The target was large ribosomal subunit protein uL29 from an unclassified Chloroflexota bacterium.

Target sequence: MARKSKQRVDELRGLSDQDLAKELEETYRQIFTARLQLSTRQLANTSLARQTRRQLARIKTIQRERELAALHQAAAGDES

Starting nanobody, numbered sequentially along the chain: QVQLVESGGGLAQAGGSLRLSCAASGRTFSIYSMAWFRQPPGKEREFVAAGSRNGSRIYYADSVKGRFTISRDNAKNTVYLQMNSLKPEDTAVYYCAATTFLTLTDEELYQYWGQGTQVTVSS

Folding the sequences together gives this model.
């Protein structure tokens, strides 16, 4: 259970800021695609739709951690 | 959408080699990153190898690193898995899969799957 979740997060954490932003865009695009497919009765893979929303949450968490780390480094430098 | 058809499976002896092919038809092949997964008898499906669509990122499961090589031929819309130094534990149904995500090792983010090809390695 936790092993697959940890591997997923480890791969995401290895992405550059640029690649993580690209993955975020793709994740949003796939969420929108799933909504459209549902409205046109074409959605066949609800498991993928659910995992795509979970991927969004993981990406947002990592981006926030990087943002907070950058703010802490900037605050430490200003105090000098 | 894209359809994926695996071929090249079969029986091999331990220490031998096989080359699997995955032919893609339908939508433009170039937008997909490609991977191989396998399901050993009585076990859950597991990651084997993946390559990003532009070739810049390639991953292997630890159990196959150094023995297996993933490659792609965009002109033929085909991805390959060269399997060398085969072991009985490599016995499995091998699946080709495609995704538009950059995350390559998570099977749950793969959008299209082939039907699988059997690989059996005898000692």
């Amino acid at each position: 259970m936790a092993r697959k979740s940890k591997q997923r997060v480890d791969e995401l954490r290895g992405l550059s800021d640029q690649d993580l932003a690209k993955e975020l865009e793709e994740t949003y695009r796939q969420i929108f695609t799933a909504r459209l497919q549902l409205s046109t009765r074409q959605l066949a893979n609800t498991s993928l739709a659910r995992q795509t929303r979970r991927q969004l949450a993981r990406i947002k968490t990592i981006q926030r951690e990087r943002e907070l780390a950058a703010l802490h480094q900037a605050a430490a430098g200003d105090e000098s | 959408q894209v359809q994926l058809v695996e071929s090249g499976g079969g029986l091999a002896q331990a220490g031998g080699s096989l080359r699997l092919s995955c032919a893609a038809s339908g939508r433009t092949f170039s937008i997909y990153s490609m991977a191989w997964f396998r399901q050993p008898p009585g076990k859950e499906r597991e990651f084997v190898a993946a390559g990003s669509r532009n070739g810049s990122r390639i991953y292997y499961a630890d159990s196959v690193k150094g023995r297996f090589t993933i490659s792609r031929d965009n002109a033929k819309n085909t991805v390959y898995l060269q399997m060398n130094s085969l072991k009985p534990e490599d016995t499995a149904v091998y699946y080709c899969a495609a995704t538009t995500f950059l995350t390559l090792t998570d099977e749950e983010l793969y959008q299209y799957w082939g039907q699988g090809t059997q690989v059996t390695v005898s000692s």

All structures and binding effects here are model predictions, and experiments might show something different.

## Variant 1: position 108

The predicted effect of aspartate in place of the binder's Glu108 was neutral. In CDR3, Glu108 had formed a salt bridge with the target's Arg8 and both packed against and hydrogen-bonded to its Gln51. The shorter aspartate lost only the hydrogen bond, suggesting that this bond contributed little. The starting design remained the baseline.

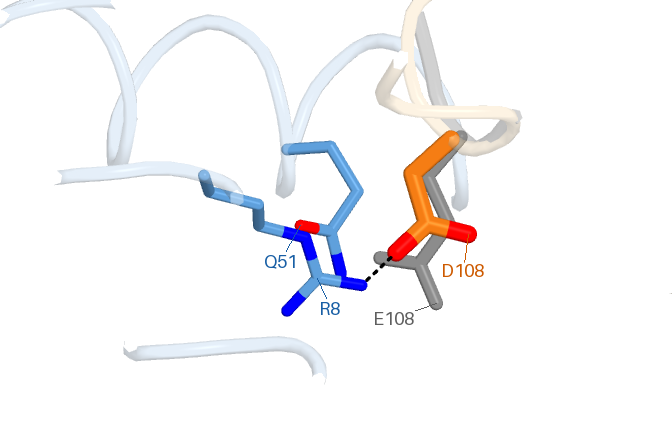
Aspartate in place of Glu108 near the target's Arg8 and Gln51, with the old side chain gray, the new one orange and target residues blue. The close-ups each come from a single predicted structure, whose polar contacts are dashed; a bond that most other predictions lack is treated as absent in the text.

## Variant 2: position 109

With serine in place of the binder's Leu109, engagement with the target was predicted to be severely impaired. This CDR3 leucine had rested against the target's Gln51 and Gln55, and the variant could not be placed reliably on the target. Even polar residues such as glutamine offer carbon surface for packing, which a small serine probably could not cover. Leucine stayed.

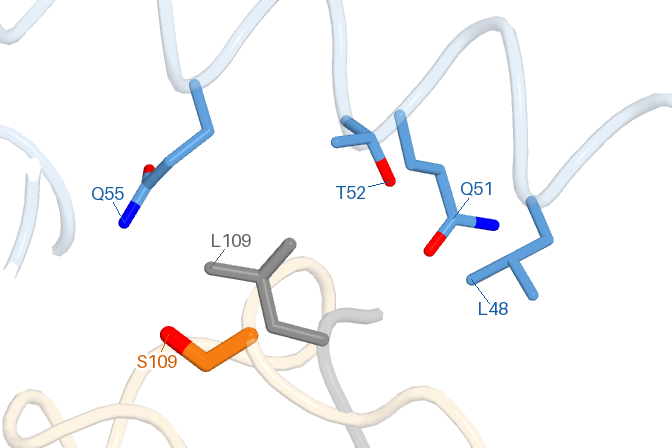
Serine in place of Leu109, with the target's Leu48, Gln51, Thr52 and Gln55.

## Variant 3: positions 102 and 109

Asparagine in place of the binder's Leu102, together with tyrosine in place of Leu109, was highly unfavorable for predicted binding. Leu102, also in CDR3, had lain against the target's Asp19 and Glu23, with a backbone hydrogen bond to Glu23. No dependable binding mode emerged. Asparagine may have been too polar, or tyrosine too bulky for the site beside the target's Gln55, but their effects could not be separated. Neither was kept.

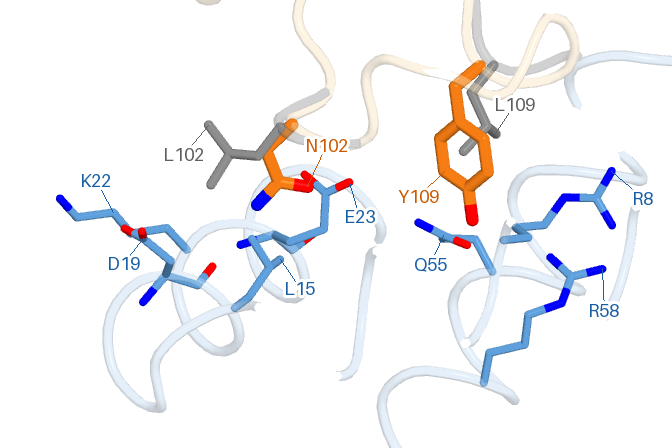
Asparagine at 102 and tyrosine at 109, overlaid on the earlier pose near target residues including Asp19, Glu23 and Gln55.

## Variant 4: position 104

The variant with glycine in place of the binder's Leu104 behaved as a badly compromised binder in the prediction. Its position on the target was uncertain. Leu104 had contacted the target only through a backbone hydrogen bond to Glu11, which glycine could in principle also make, so the contacts did not explain the loss. Glycine's flexibility may have loosened CDR3. The baseline was unchanged.

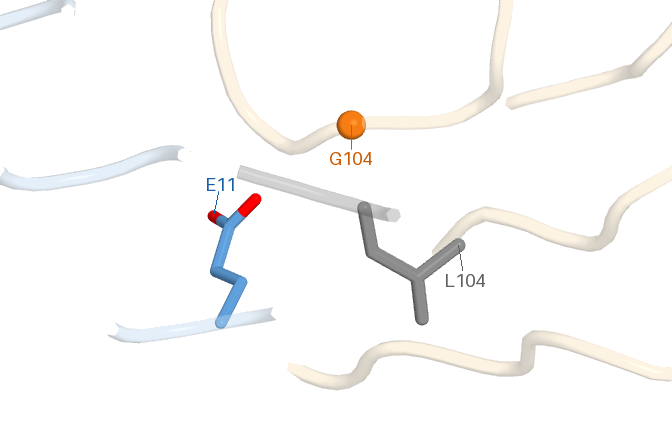
Glycine in place of Leu104, with the target's Glu11.

## Variant 5: position 57

For the variant with serine in place of the binder's Arg57, the modelled interface bound worse. Arg57 had reached from CDR2 to form a salt bridge with the target's Glu11. Short, uncharged serine made no lasting contact, so the missing charge pair was a plausible cause. The change was dropped.

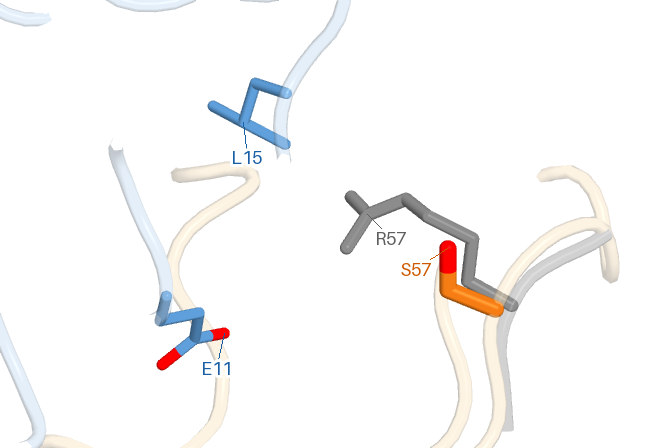
Serine in place of Arg57, with the target's Glu11 and Leu15.

## Variant 6: positions 57 and 106

The mutant with leucine in place of the binder's Arg57 and asparagine in place of Asp106 was expected to bind more avidly than the baseline. Leu57 gave up the salt bridge and only grazed the target's Leu15 and Asp19. In CDR3, Asn106 still packed against the target's Arg8, with a hydrogen bond replacing aspartate's salt bridge. Elsewhere, the binder's Leu102 stopped packing on the target's Glu23, and its Gln111 left the target's Leu48.

These contacts did not readily explain a gain. One possibility was that a neutral amide eased repulsion beside the binder's acidic Glu107 and Glu108, though neither change was tested alone. Both entered the new baseline.

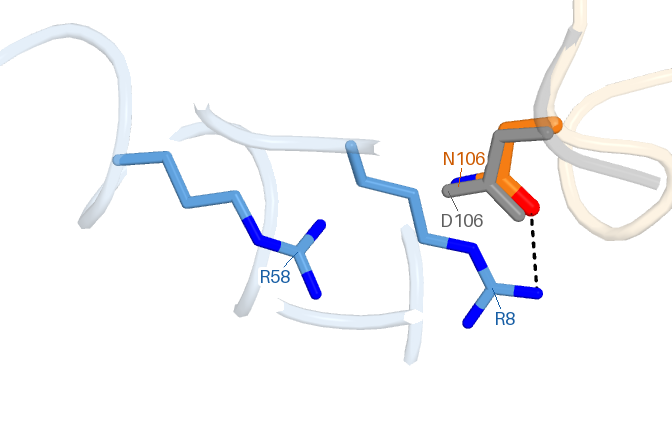
Asparagine in place of Asp106, with the target's Arg8 and Arg58.

## Variant 7: positions 59 and 102

The computed effect of phenylalanine in place of the binder's Tyr59 and serine in place of Leu102 was strongly detrimental. In CDR2, Phe59 packed on the target's Glu11 as tyrosine had. Ser102 kept the backbone hydrogen bond to the target's Glu23 but no longer touched its Asp19. New packing of the binder's Phe101 on the target's Thr52 did not compensate. Losing leucine's bulk seemed the likelier cause, although the tyrosine hydroxyl could also have mattered. Both changes were discarded.

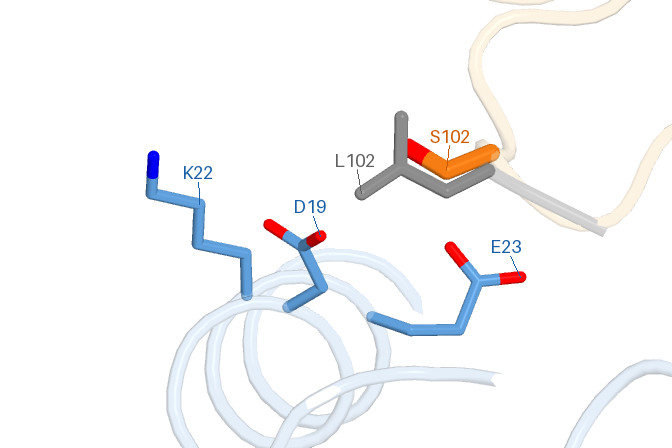
Serine in place of Leu102, with the target's Asp19, Lys22 and Glu23.

## Variant 8: positions 105 and 108

When the binder took on isoleucine in place of Thr105 and aspartate in place of Glu108, its predicted engagement was greatly impaired. Thr105, in CDR3, had hydrogen-bonded to the target's Glu11 through both backbone and side chain, while Glu108 had contacted the target's Arg8 and Gln51. The binder was modelled in a different pose, where neither new residue held a consistent contact. Losing threonine's hydroxyl might have unsettled this particular baseline, but the contacts did not establish a cause. The pair was not retained.

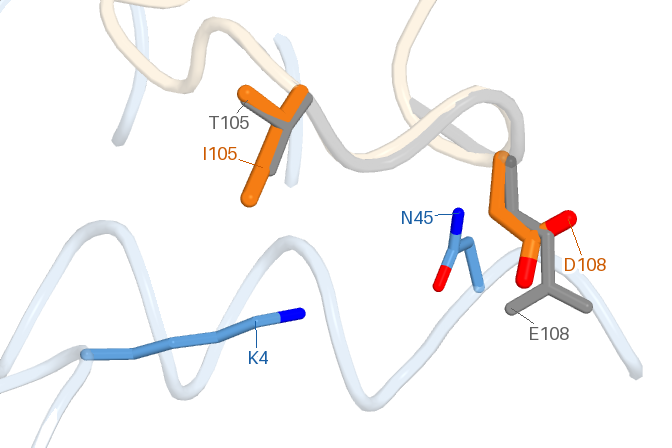
Isoleucine at 105 and aspartate at 108, with the old binder overlaid on the new pose and the target's Lys4 and Asn45 drawn.

## Variant 9: position 108

Aspartate in place of the binder's Glu108, now alone on the Leu57 and Asn106 baseline, was neutral for predicted binding. It preserved the salt bridge to the target's Arg8 and the packing on its Gln51, while the binder's Phe101 gained contact with the target's Thr52. Either acid apparently served here, which implicated Ile105, alone or in combination, in the previous result. The baseline stood.

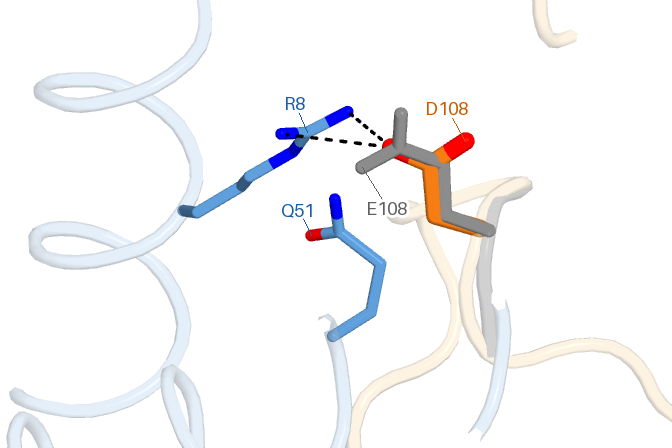
Aspartate in place of Glu108, with the target's Arg8 and Gln51.

## Variant 10: positions 32, 57 and 108

The variant with arginine in place of the binder's Tyr32, arginine in place of Leu57 and aspartate in place of Glu108 was modelled as an improved binder. Tyr32, in CDR1, had made no stable contact. Arg32 formed a salt bridge with the target's Glu26, despite lying near the like charge of its Arg29. Arg57 regained the bridge to the target's Glu11 and packed on its Leu15, while Asp108 kept glutamate's contacts. The binder's Phe101, Leu102 and Gln111 also picked up packing on the target's Thr52, Glu23 and Leu48, respectively.

Since Asp108 alone had been neutral, the gain probably involved one or both arginines pairing with the target's acids. All three changes were carried forward.

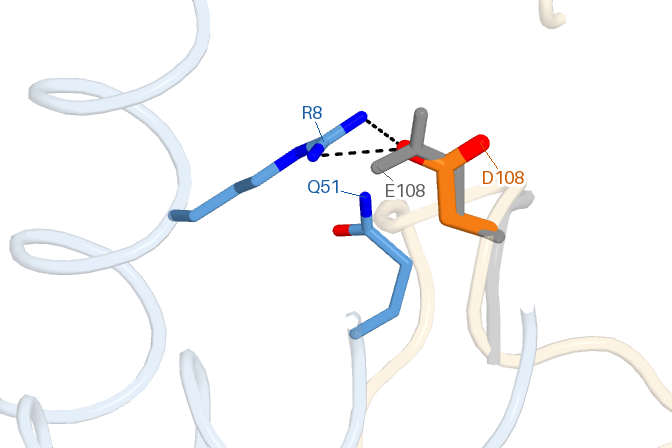
Aspartate in place of Glu108 in the combined variant, with the target's Arg8 and Gln51.

## Variant 11: positions 101 and 105

For the variant with leucine in place of the binder's Phe101 and lysine in place of Thr105, the interface was predicted to bind far worse. Phe101, in CDR3, had spread across the target's Glu23, Glu26, Thr27, Gln30 and Thr52, and Thr105 had hydrogen-bonded to its Glu11. The prediction settled on no reliable arrangement. Leucine may have covered too little of that helical surface, or lysine may have been repelled by the target's nearby Arg8. Neither change was adopted.

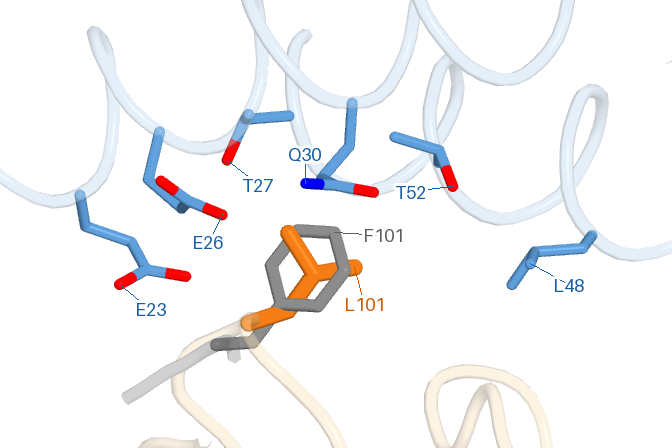
Leucine in place of Phe101, with the target's Glu23, Glu26, Thr27, Gln30, Leu48 and Thr52.

## Variant 12: positions 101 and 109

The mutant with aspartate in place of the binder's Phe101 and isoleucine in place of Leu109 was expected to bind much less avidly than the baseline. It too lacked a trustworthy pose. Aspartate removed the ring and would have put negative charge beside the target's Glu23 and Glu26, a likely clash. Isoleucine, branched closer to the backbone, might also have fitted the target's Gln51 and Gln55 poorly. The baseline was retained.

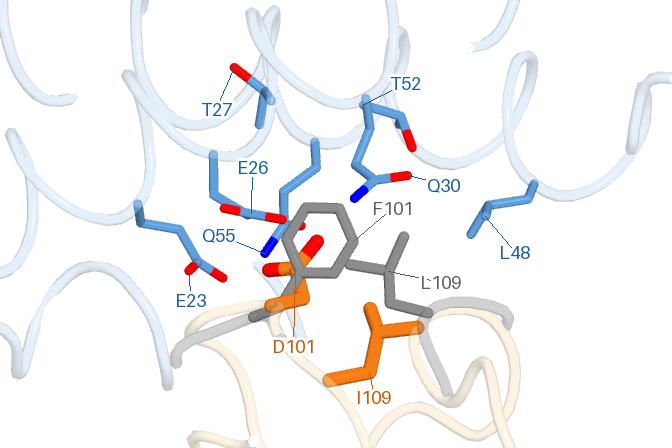
Aspartate at 101 and isoleucine at 109, overlaid on the earlier pose near target residues including Glu23, Glu26, Gln30 and Gln55.

## Variant 13: position 105

The predicted effect of isoleucine in place of the binder's Thr105 was favorable. Isoleucine gave up the side-chain hydrogen bond to the target's Glu11 but kept the backbone one, and packed against the target's Gln7 and Glu11. That packing apparently outweighed the lost hydroxyl.

The same residue had fared very poorly in variant 8, which also carried Asp108 but lacked Arg32 and Arg57. One or both arginines may have held the binder in a pose where isoleucine could help, a reason to retest changes as their surroundings evolve. This variant became the baseline.

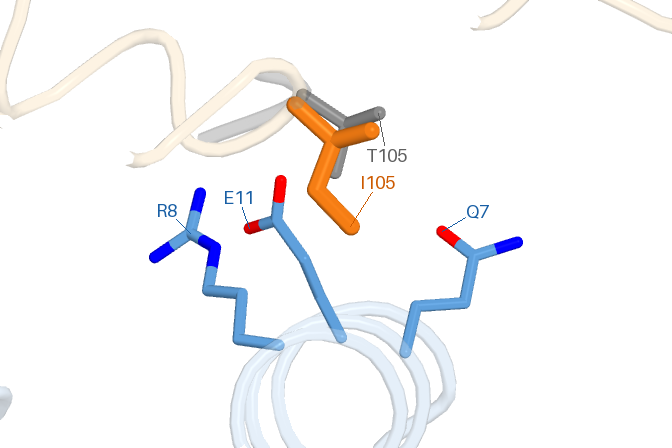
Isoleucine in place of Thr105, with the target's Gln7, Arg8 and Glu11.

## Variant 14: positions 105, 106 and 108

With threonine in place of the binder's Ile105, aspartate in place of Asn106 and glutamate in place of Asp108, engagement was predicted to be sharply impaired. These reversions restored the starting CDR3. Thr105 traded packing on the target's Gln7 and Glu11 for a hydrogen bond to Glu11, Asp106 regained its salt bridge to the target's Arg8, and Glu108 again hydrogen-bonded to its Gln51.

Meanwhile, the side-chain hydrogen bonding of the binder's Thr103 shifted from the target's Glu11 to its Glu23 and Gln55, and the binder's Glu107 lost a salt bridge to the target's Lys4. The restored polar contacts apparently could not offset the lost packing and this rearrangement. The reversions were rejected.

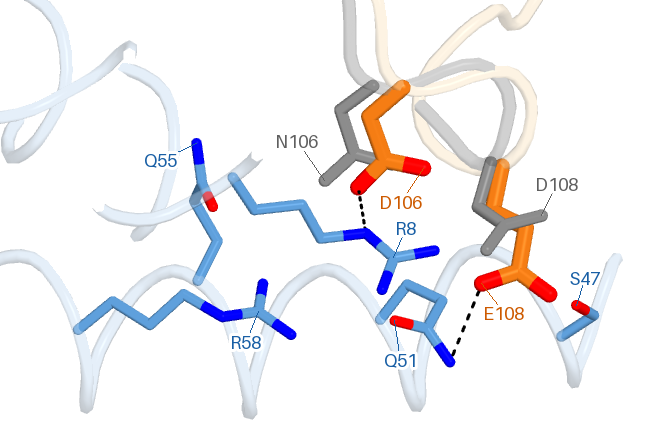
Glutamate in place of Asp108 and aspartate in place of Asn106, with the target's Arg8, Ser47, Gln51, Gln55 and Arg58.

## Variant 15: positions 57, 101 and 103

Glutamine in place of the binder's Arg57, methionine in place of Phe101 and serine in place of Thr103 were together very unfavorable for computed binding. No convincing complex was obtained. Glutamine lacked the charge that had paired with the target's Glu11, and methionine lacked the flat ring. Serine retained a hydroxyl that could bond to Glu11 but was less conformationally restricted than threonine. Any of these could have contributed, and none was kept.

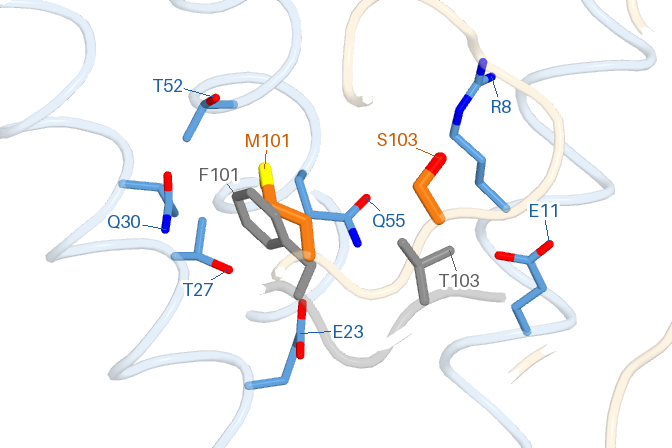
Methionine in place of Phe101 and serine in place of Thr103, with target residues including Glu11, Glu23, Thr27, Gln30 and Thr52.

## Variant 16: positions 105 and 106

The variant with threonine in place of the binder's Ile105 and glutamine in place of Asn106 was predicted to be a much weaker binder. Thr105 hydrogen-bonded to the target's Glu11 but lost the packing on its Gln7. The longer Gln106 kept asparagine's contacts with the target's Arg8 and added a hydrogen bond to its Gln55. However, the binder's Thr103 again shifted its hydrogen bonding, and the salt bridges from its Arg32 and Glu107 to the target's Glu26 and Lys4 disappeared. Variant 13 suggested that threonine explained part of the decline, and glutamine may have added to it by displacing the loop. Neither change was retained.

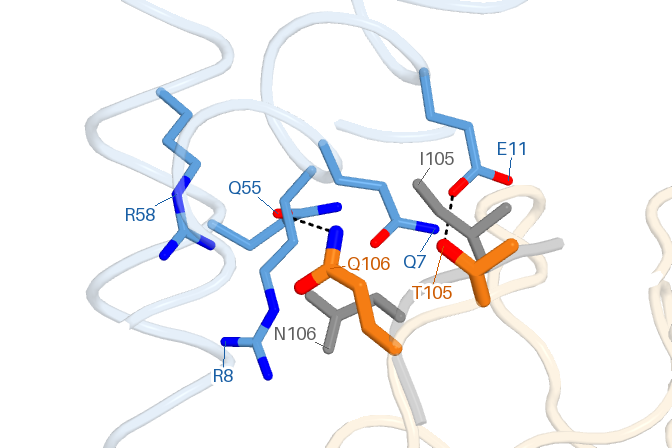
Glutamine in place of Asn106 and threonine in place of Ile105, with the target's Gln7, Arg8, Glu11, Gln55 and Arg58.

## The resulting design

Variant 13 was the best overall, with a confidently modelled interface and far better predicted binding than the start. It differed from the starting nanobody by Arg32, Ile105, Asn106 and Asp108.

Final sequence: QVQLVESGGGLAQAGGSLRLSCAASGRTFSIRSMAWFRQPPGKEREFVAAGSRNGSRIYYADSVKGRFTISRDNAKNTVYLQMNSLKPEDTAVYYCAATTFLTLINEDLYQYWGQGTQVTVSS

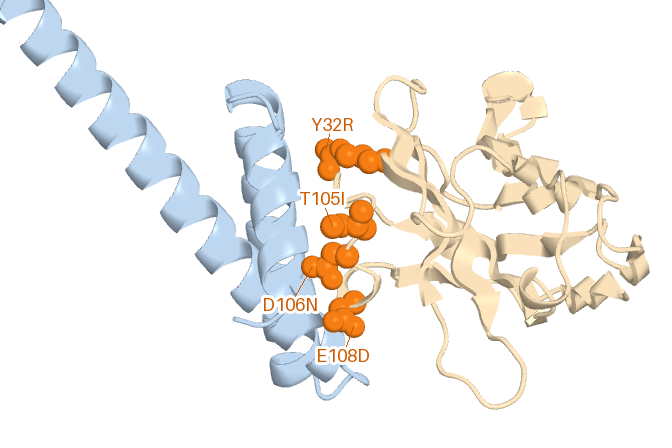
The final complex, with the target pale blue, the binder pale orange and side chains that differ from the start shown as orange spheres.

The predictions favored a CDR3 that laid hydrophobic side chains along the target's charged and polar helices. The binder's Phe101 covered the patch around the target's Thr27 and Gln30, Leu102 lay on its Asp19, Lys22 and Glu23, and Leu109 on its Gln51 and Gln55. Backbone hydrogen bonds from binder positions 102 to 105 gripped the target's Glu23 and Glu11, assisted by the hydroxyl of the binder's Thr103.

Around this core, the favored binder offered Arg32 and Arg57 to the target's Glu26 and Glu11, and with those present, isoleucine was preferred to threonine at 105. The target's Arg8 was met by neutral Asn106 and acids at binder positions 107 and 108, with Glu107 also reaching the target's Lys4 and either acid tolerated at 108.

The predictions argued against serine at binder positions 57 or 109 and glycine at 104. Every variant replacing Phe101 or Leu102 also fared very poorly, though always alongside other changes. Extra hydrogen bonds or salt bridges were not favored when they came at the expense of packing and the loop's existing contacts.